# Mutating a minibinder against a Thermoproteaceae helix-turn-helix protein

The starting design was a 64-residue minibinder, two helices joined by a loop, modelled against a helix-turn-helix type 11 domain-containing protein from Thermoproteaceae. All structures and binding outcomes here were predicted, not measured.

Target: MLRLTPTAKLVINYMAIRHLVDGATYVTFKELVERLGISERRLRALMQELRQAGLVEAYINPSRGRALLYRLAFNNFNFDSPIVEPGLYYIDLPPNAKIPGDLTLRTFSIIRASKLLLYTPVFANRKSLFTLTKCTCTIKPYSEEALAEARAVADSQGVATVVFSSEIDRVEINGANLISSAGVKIYKA

Starting binder: MKPTPEELEIFEDREAEIQMYYADELLDLLEDYRKGNDVLVGEVEDVLENYERALRKLIKKFFG

Predicted complex (target, then binder):
């Protein structure tokens, strides 16, 4: 059994958390240096050791030049992938929720996976909510017309999300199933 | 300013202690998640921010 140094444990656990928080399966060398404060020389030696031990995989992404990308080796870790199934999700947040801090990892992953995000008026000025989405996500105010678009996204194997507050809003969620109630209520239609 | 070899050894020991402590904090969050408990994004960000702060304080102490 490989005995991991403190630095190795930190890197591995960081990569696992990155996967859980925003679905990233790959991290760059630069990100690891900048976020973890490990010198480039030490990190290169470490990543080579982890690759040789089968704990990390590396490849070159041609679309991003010659930068090395790293991921945890699937067969050596028992982490659930944050796979967000296609569908229409309703996320019930308190109107004063801190974003992203009060979100669960599951809620964050759903928002990150969204192709269409609908928000009710109480969240209209919450720029922190909108910065969580990917640049390809369309963001619109909630309306019956926009909801029809969201259903179409879900029907076409996409993720669509409605963010609302049940304390204030009268969003109809009939036919949606509660899939999480820990901290943040999530319904899937 | 450049630390002596003896000071550098002390720095590396302290660095490893910080890294181990925060690696364990991250592991605790990962294990909570695996048990089916929800983990807040804020909890993850707090661990990472505290690590960065602890490491930078250590660096400033030894390297100015």
């Amino acid at each position: 059994m490989l005995r991991l140094t403190p630095t190795a444990k930190l890197v591995i656990n960081y990569m696992a958390i990155r996967h859980l928080v925003d679905g990233a399966t790959y991290v760059t060398f630069k990100e690891l240096v900048e976020r973890l404060g490990i010198s480039e020389r030490r990190l290169r030696a470490l990543m080579q050791e982890l690759r040789q031990a089968g704990l990390v995989e590396a490849y070159i992404n041609p679309s991003r030049g010659r930068a090395l990308l790293y991921r945890l080796a699937f067969n050596n870790f028992n982490f659930d992938s944050p796979i967000v199934e296609p569908g229409l999700y309703y996320i019930d947040l308190p109107p004063n929720a801190k974003i992203p801090g009060d979100l669960t990892l599951r809620t964050f992953s759903i928002i990150r996976a969204s192709k269409l995000l609908l928000y009710t008026p109480v969240f209209a000025n919450r720029k922190s909510l909108f910065t969580l989405t990917k640049c390809t996500c369309t963001i619109k105010p909630y309306s019956e017309e926009a909801l029809a678009e969201a259903r179409a996204v879900a029907d076409s194997q996409g993720v669509a999300t409605v963010v609302f507050s049940s304390e204030i809003d009268r969003v109809e969620i009939n036919g949606a199933n509660l899939i999480s109630s820990a901290g943040v209520k999530i319904y899937k239609a | 300013m450049k630390p002596t070899p003896e000071e550098l050894e002390i720095f590396e020991d302290r660095e490893a202690e910080i890294q181990m402590y925060y690696a364990d904090e991250l592991l605790d969050l990962l294990e909570d998640y695996r048990k089916g408990n929800d983990v807040l994004v804020g909890e993850v960000e707090d661990v990472l921010e505290n690590y960065e702060r602890a490491l930078r304080k250590l660096i400033k102490k030894f390297f100015g």

The binder's first helix ran along a target helix, with Leu30 among target Asn13, Ala16, Ile17, Leu20 and Phe79. Around the binder's loop, Val39, Val41 and Gly42 made backbone hydrogen bonds to target Leu105, Leu103 and Gly101. On its second helix, Leu48 met target Tyr14, and Tyr51 met target Leu10 and Leu36.

Each trial mutated the best binder so far, called the reference.

## Trial 1: alanine 23 to glutamine

In the Gln23 variant, predicted recognition of the target was far poorer than in the reference. Ala23 had nestled against target Lys9 and Leu10. The variant could not be placed reliably, perhaps because glutamine needs more room between the helices.

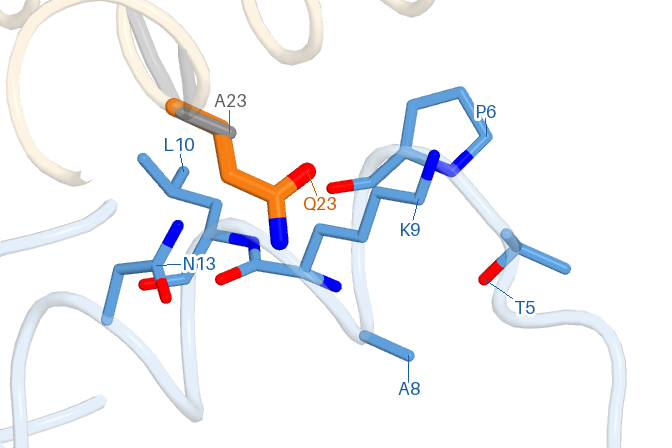
Alanine 23 (gray) to glutamine (orange), overlaid on the earlier pose, with target Lys9, Leu10 and Asn13 (blue). Throughout, dashed lines are the polar contacts of just the one model drawn; the text goes by what most predictions agree on, which may be fewer bonds.

## Trial 2: valine 39 to tyrosine

Against the reference, the Tyr39 variant was predicted to bind more weakly. Val39 had met target Leu105 through both packing and a backbone hydrogen bond. A bulky ring may disturb that pairing, though the variant's position was uncertain.

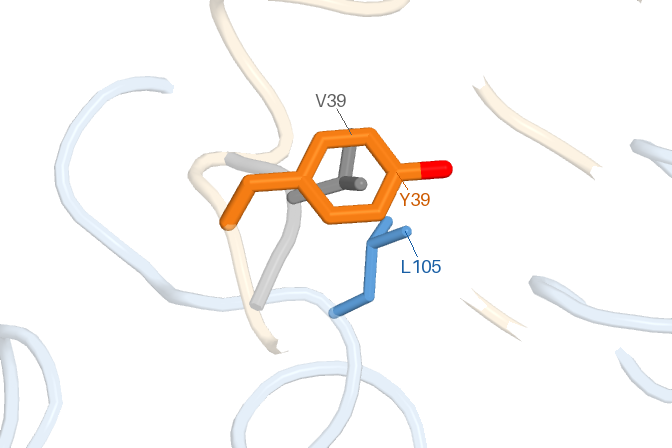
Valine 39 to tyrosine, beside target Leu105.

## Trial 3: valine 39 to aspartate, glycine 42 to lysine, leucine 48 to tryptophan

With these mutations, the modelled interaction was strongly disfavoured. The original residues had engaged target Leu105, Gly101 and Tyr14, respectively, and no dependable arrangement emerged without them. Added charge or bulk could be responsible.

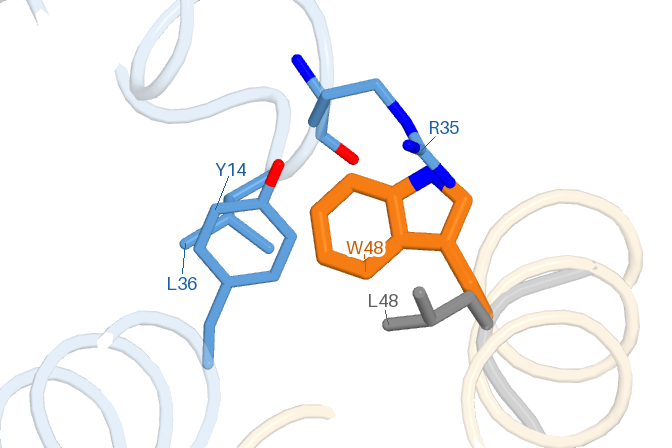
Leucine 48 to tryptophan, overlaid on the earlier pose, with target Tyr14, Arg35 and Leu36.

## Trial 4: alanine 23 to lysine, leucine 30 to arginine

Predicted recognition was poorer in this double variant, and its placement was unclear. Both mutations put long, positive side chains at closely packed sites, one beside target Lys9 and the other by hydrophobic target Ile17 and Leu20. Either could have hurt.

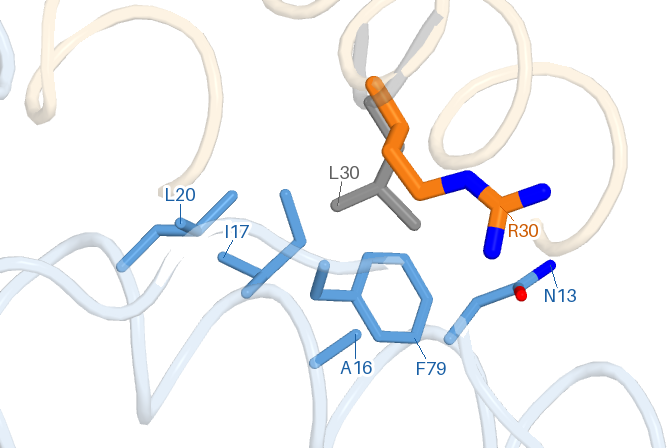
Leucine 30 to arginine, overlaid on the earlier pose, with target Ile17, Leu20 and Phe79.

## Trial 5: leucine 30 to lysine, valine 39 to leucine

This pair was predicted to bind far more weakly than the reference, with no settled binding mode. Lysine plausibly suited Leu30's greasy site poorly, but the mutation beside target Leu105 may also have contributed.

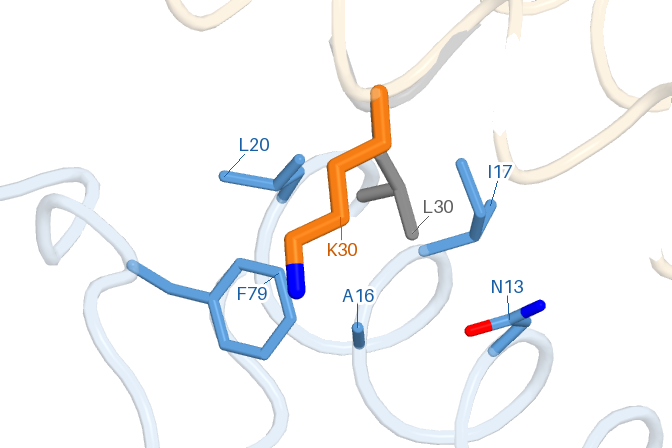
Leucine 30 to lysine, overlaid on the earlier pose, with target Ala16, Ile17 and Leu20.

## Trial 6: tyrosine 22 to phenylalanine

With Phe22, the computed interaction was disfavoured and the docking uncertain. Tyr22 had only grazed target Leu10, so the contacts do not explain why removing its hydroxyl mattered.

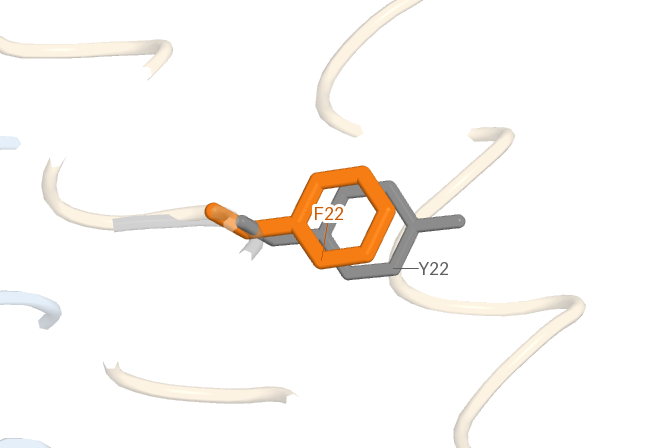
Tyrosine 22 to phenylalanine, with no target residue close enough to draw.

## Trial 7: leucine 26 to threonine

In the Thr26 variant, predicted recognition roughly equalled the reference's. Leu26 had rested against target Asn13 and Tyr14, whereas threonine touched target Asn13 and Ile17 and hydrogen-bonded to the former. That bond may have offset lost packing. Leu26 stayed.

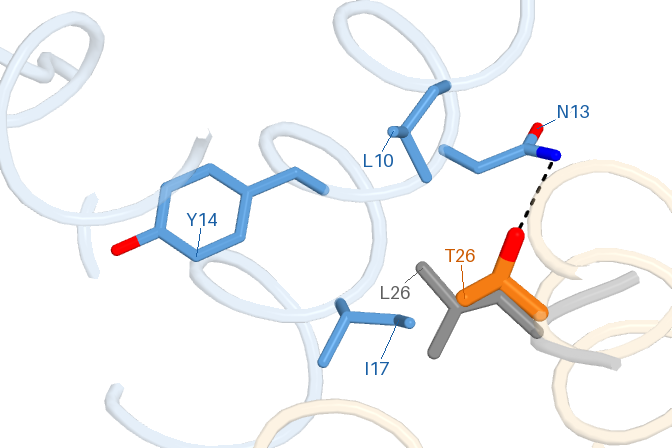
Leucine 26 to threonine, with target Asn13, Tyr14 and Ile17.

## Trial 8: tyrosine 22 to asparagine

The Asn22 variant was predicted to bind far more weakly and could not be positioned with confidence. Tyrosine's marginal contact with target Leu10 again explains little. Losing the ring, or asparagine's low helix propensity, may have unsettled the binder itself.

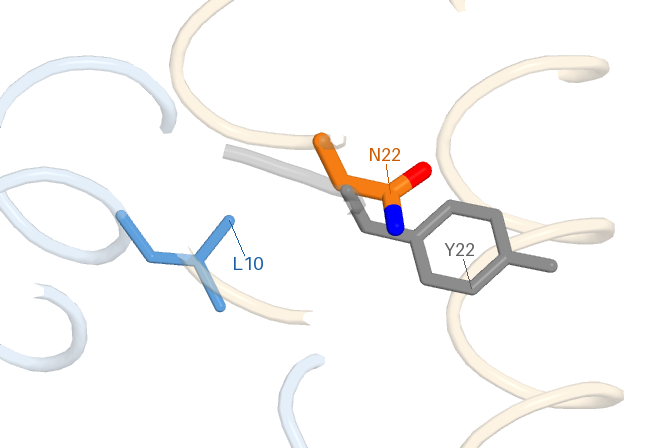
Tyrosine 22 to asparagine, near target Leu10.

## Trial 9: leucine 40 to aspartate

With Asp40, the modelled interaction was disfavoured and its geometry doubtful. Leu40, in the loop, had leaned on target Thr104. Aspartate offers less packing surface and might be repelled by nearby target Asp102.

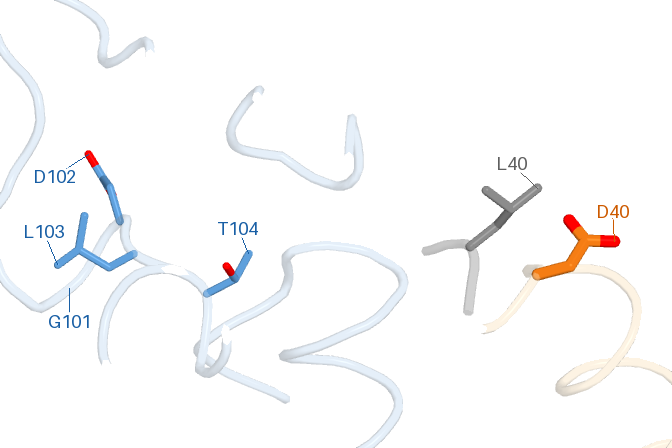
Leucine 40 to aspartate, with target Asp102 and Thr104.

## Trial 10: methionine 20 to glutamine, valine 41 to isoleucine

In this variant, predicted recognition improved over the reference. Gln20 kept methionine's contact with target Pro6 and replaced packing against target Lys9 with a hydrogen bond. Ile41, one carbon larger, retained valine's contacts with target Pro100, Leu103 and Phe108 and also reached target Thr104 and Leu105. Either could explain the gain, and both were carried forward.

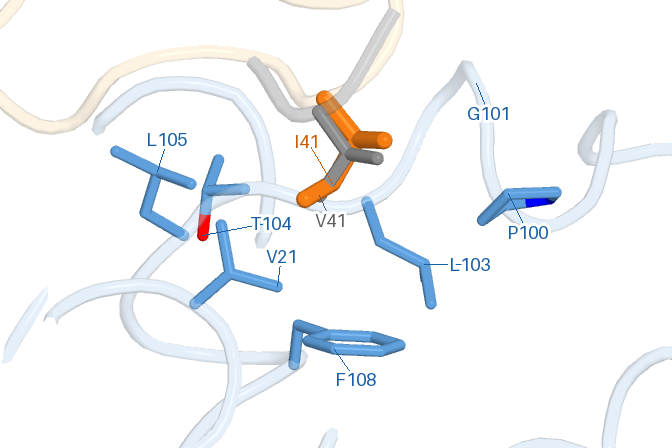
Valine 41 to isoleucine, with target Pro100, Leu103, Leu105 and Phe108.

## Trial 11: glutamine 19 to histidine

Against the new reference, the His19 variant was predicted to bind more tightly. Both residues touched target Pro6, Thr7 and Leu10 and hydrogen-bonded to that threonine, so the contacts give no explanation, although a rigid ring might fit more snugly. His19 was kept.

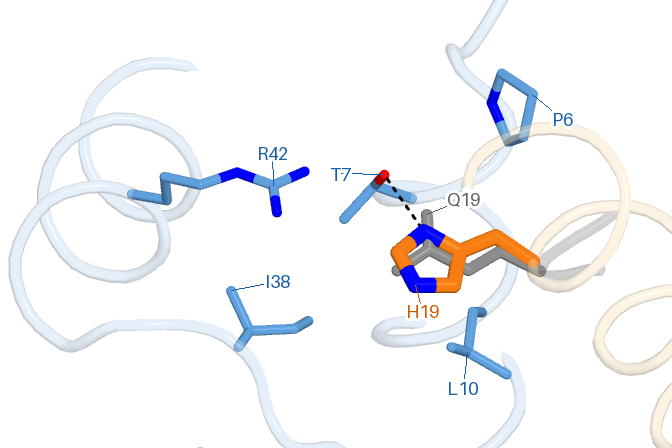
Glutamine 19 to histidine, with target Pro6, Thr7 and Leu10.

## Trial 12: leucine 30 to isoleucine, valine 44 to isoleucine

With both isoleucines, the computed interaction was strongly disfavoured. Leu30 had contacted target Asn13, Ala16, Ile17 and Leu20, but Ile30 met only target Phe79. Residue 44 went from brushing target Ile17 to touching target Leu105. The binder shifted, losing Glu15's salt bridge to target Arg42 and His19's hydrogen bond to target Thr7. Branching next to the backbone may fit poorly at position 30, though neither mutation was tested alone.

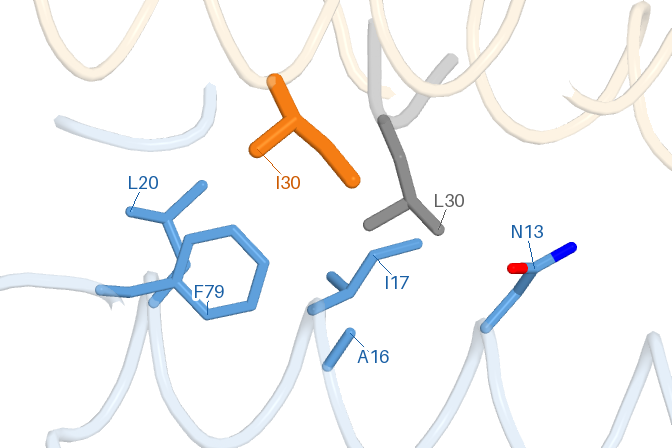
Leucine 30 to isoleucine, with target Ile17, Leu20 and Phe79.

## Trial 13: glutamine 20 to histidine, leucine 27 to glutamate

Predicted recognition in this variant about matched the reference's. His20 still touched target Pro6 but lacked the hydrogen bond to target Lys9, suggesting that bond was dispensable. Residue 27 only skimmed target Asn13 in either form. Neither mutation was kept.

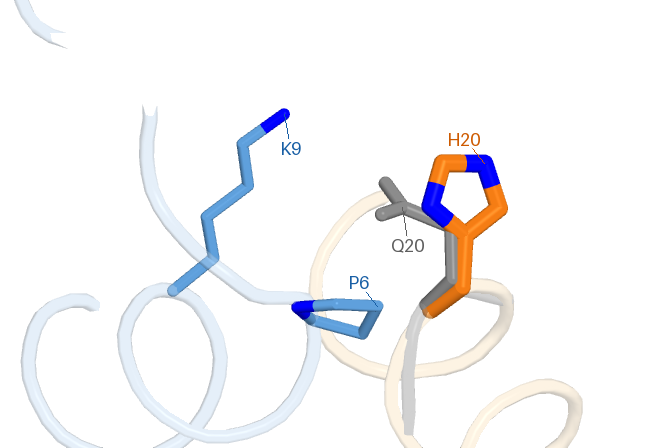
Glutamine 20 to histidine, with target Pro6 and Lys9.

## Trial 14: leucine 30 to isoleucine, tyrosine 33 to histidine, valine 44 to isoleucine

This triple variant was predicted to bind far more weakly than the reference. Ile30 touched target Leu20 and Phe79 but lost target Asn13, Ala16 and Ile17. The smaller His33 kept target Leu105 but lost target Leu20, while Ile44 reached both. The binder again shifted and lost the Glu15 and His19 bonds, pointing to the mutations shared with trial 12.

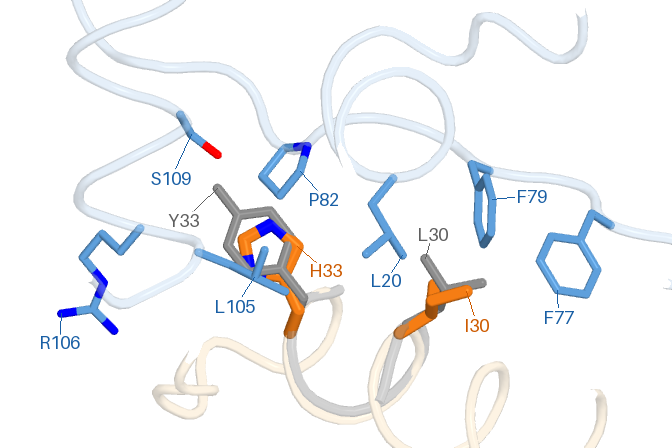
Leucine 30 to isoleucine and tyrosine 33 to histidine, with the old binder overlaid on the new pose near target Leu20, Phe79 and Leu105.

## Trial 15: aspartate 13 to glutamate

With Glu13, the modelled interaction was essentially unaffected. Neither acidic side chain made lasting contact with the target, and the binder kept Asp13.

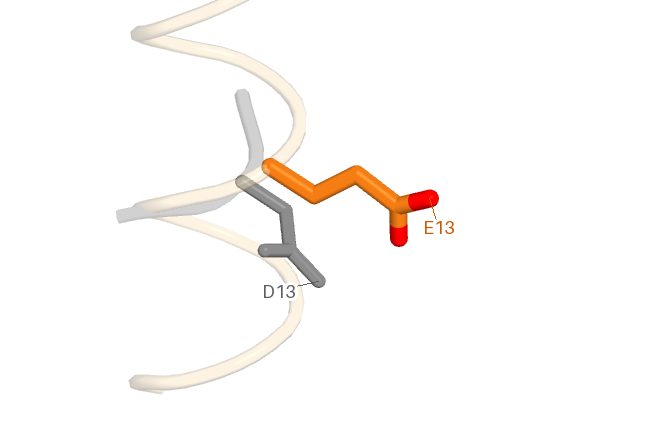
Aspartate 13 to glutamate, with no target residue close enough to draw.

## Trial 16: arginine 14 to glutamate, isoleucine 18 to leucine, valine 44 to isoleucine

In this variant, predicted recognition improved, and all three mutations entered the reference. Where Val44 had scarcely reached target Ile17, Ile44 lay against both target Ile17 and Leu105. Fuller hydrophobic packing is a plausible cause, though binder positions 14 and 18, without steady target contacts before or after, could have helped indirectly. The result also made Ile30 the likelier problem in trials 12 and 14.

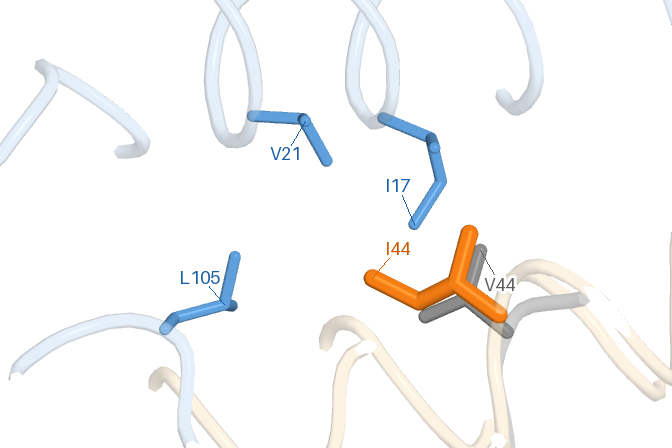
Valine 44 to isoleucine, with target Ile17, Val21 and Leu105.

## Trial 17: glutamine 20 to methionine, isoleucine 41 to valine, isoleucine 44 to valine

With these starting residues restored, the variant was predicted to bind more weakly. Met20 touched target Pro6 as glutamine had. Neither valine reached target Leu105, and binder Asp38 lost hydrogen bonds to target Thr104, Leu105 and Arg106. This supports a role for the isoleucines without isolating either.

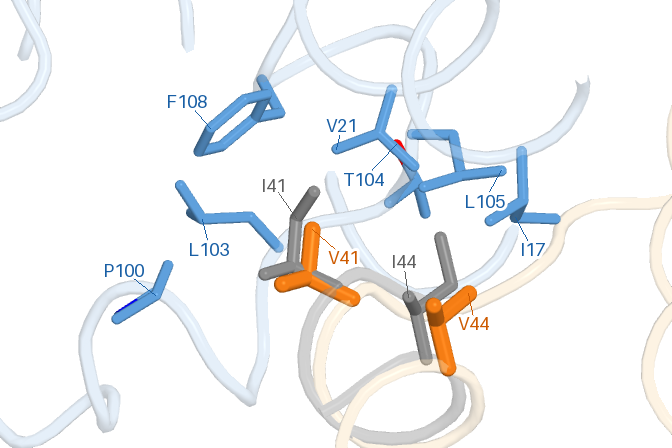
Isoleucines 41 and 44 to valine, with target Ile17, Leu105 and Phe108.

## Trial 18: valine 39 to lysine, tyrosine 51 to lysine

With both lysines, the computed interaction was strongly disfavoured, and no trustworthy placement emerged. Val39 had covered target Leu105, while Tyr51 had lain against target Leu10 and Leu36, hydrogen-bonding to the latter's backbone. Charge may be unwelcome at either hydrophobic site.

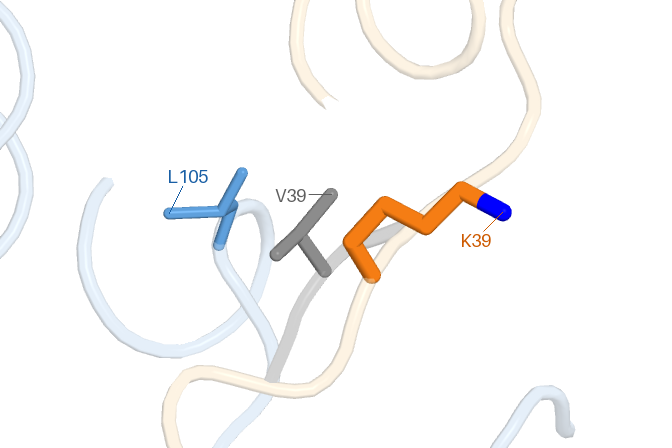
Valine 39 to lysine, beside target Leu105.

## The final design and what this target wants

The best design came from trial 16 and was predicted to bind far better than the start, with a confidently modelled interface. Its new residues were Glu14, Leu18, His19, Gln20, Ile41 and Ile44.

Final binder: MKPTPEELEIFEDEEAELHQYYADELLDLLEDYRKGNDVLIGEIEDVLENYERALRKLIKKFFG

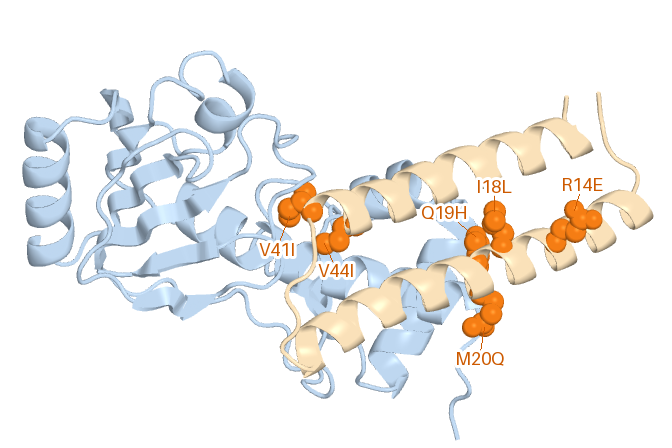
The final complex, with the target pale blue, the binder pale orange and side chains differing from the start as orange spheres.

On the binder's first helix, the predictions favour histidine at 19 beside target Thr7, a small residue at 23, and leucine at 30 against target Ala16 and Ile17. They also favour Tyr22, for unclear reasons, while positions 13, 20, 26 and 27 tolerated the substitutions tried.

Around target Leu105, they favour an aliphatic cluster of binder Val39, Ile41 and Ile44, with Leu40 alongside and the backbone hydrogen bonds intact. Binder Tyr33, Leu48 and Tyr51 supplied further packing, though none was mutated alone. The predictions argue against bulk at 23 or 39, aspartate at 40 and, judging from combined mutations, isoleucine at 30 or charge at 30, 39 and 51.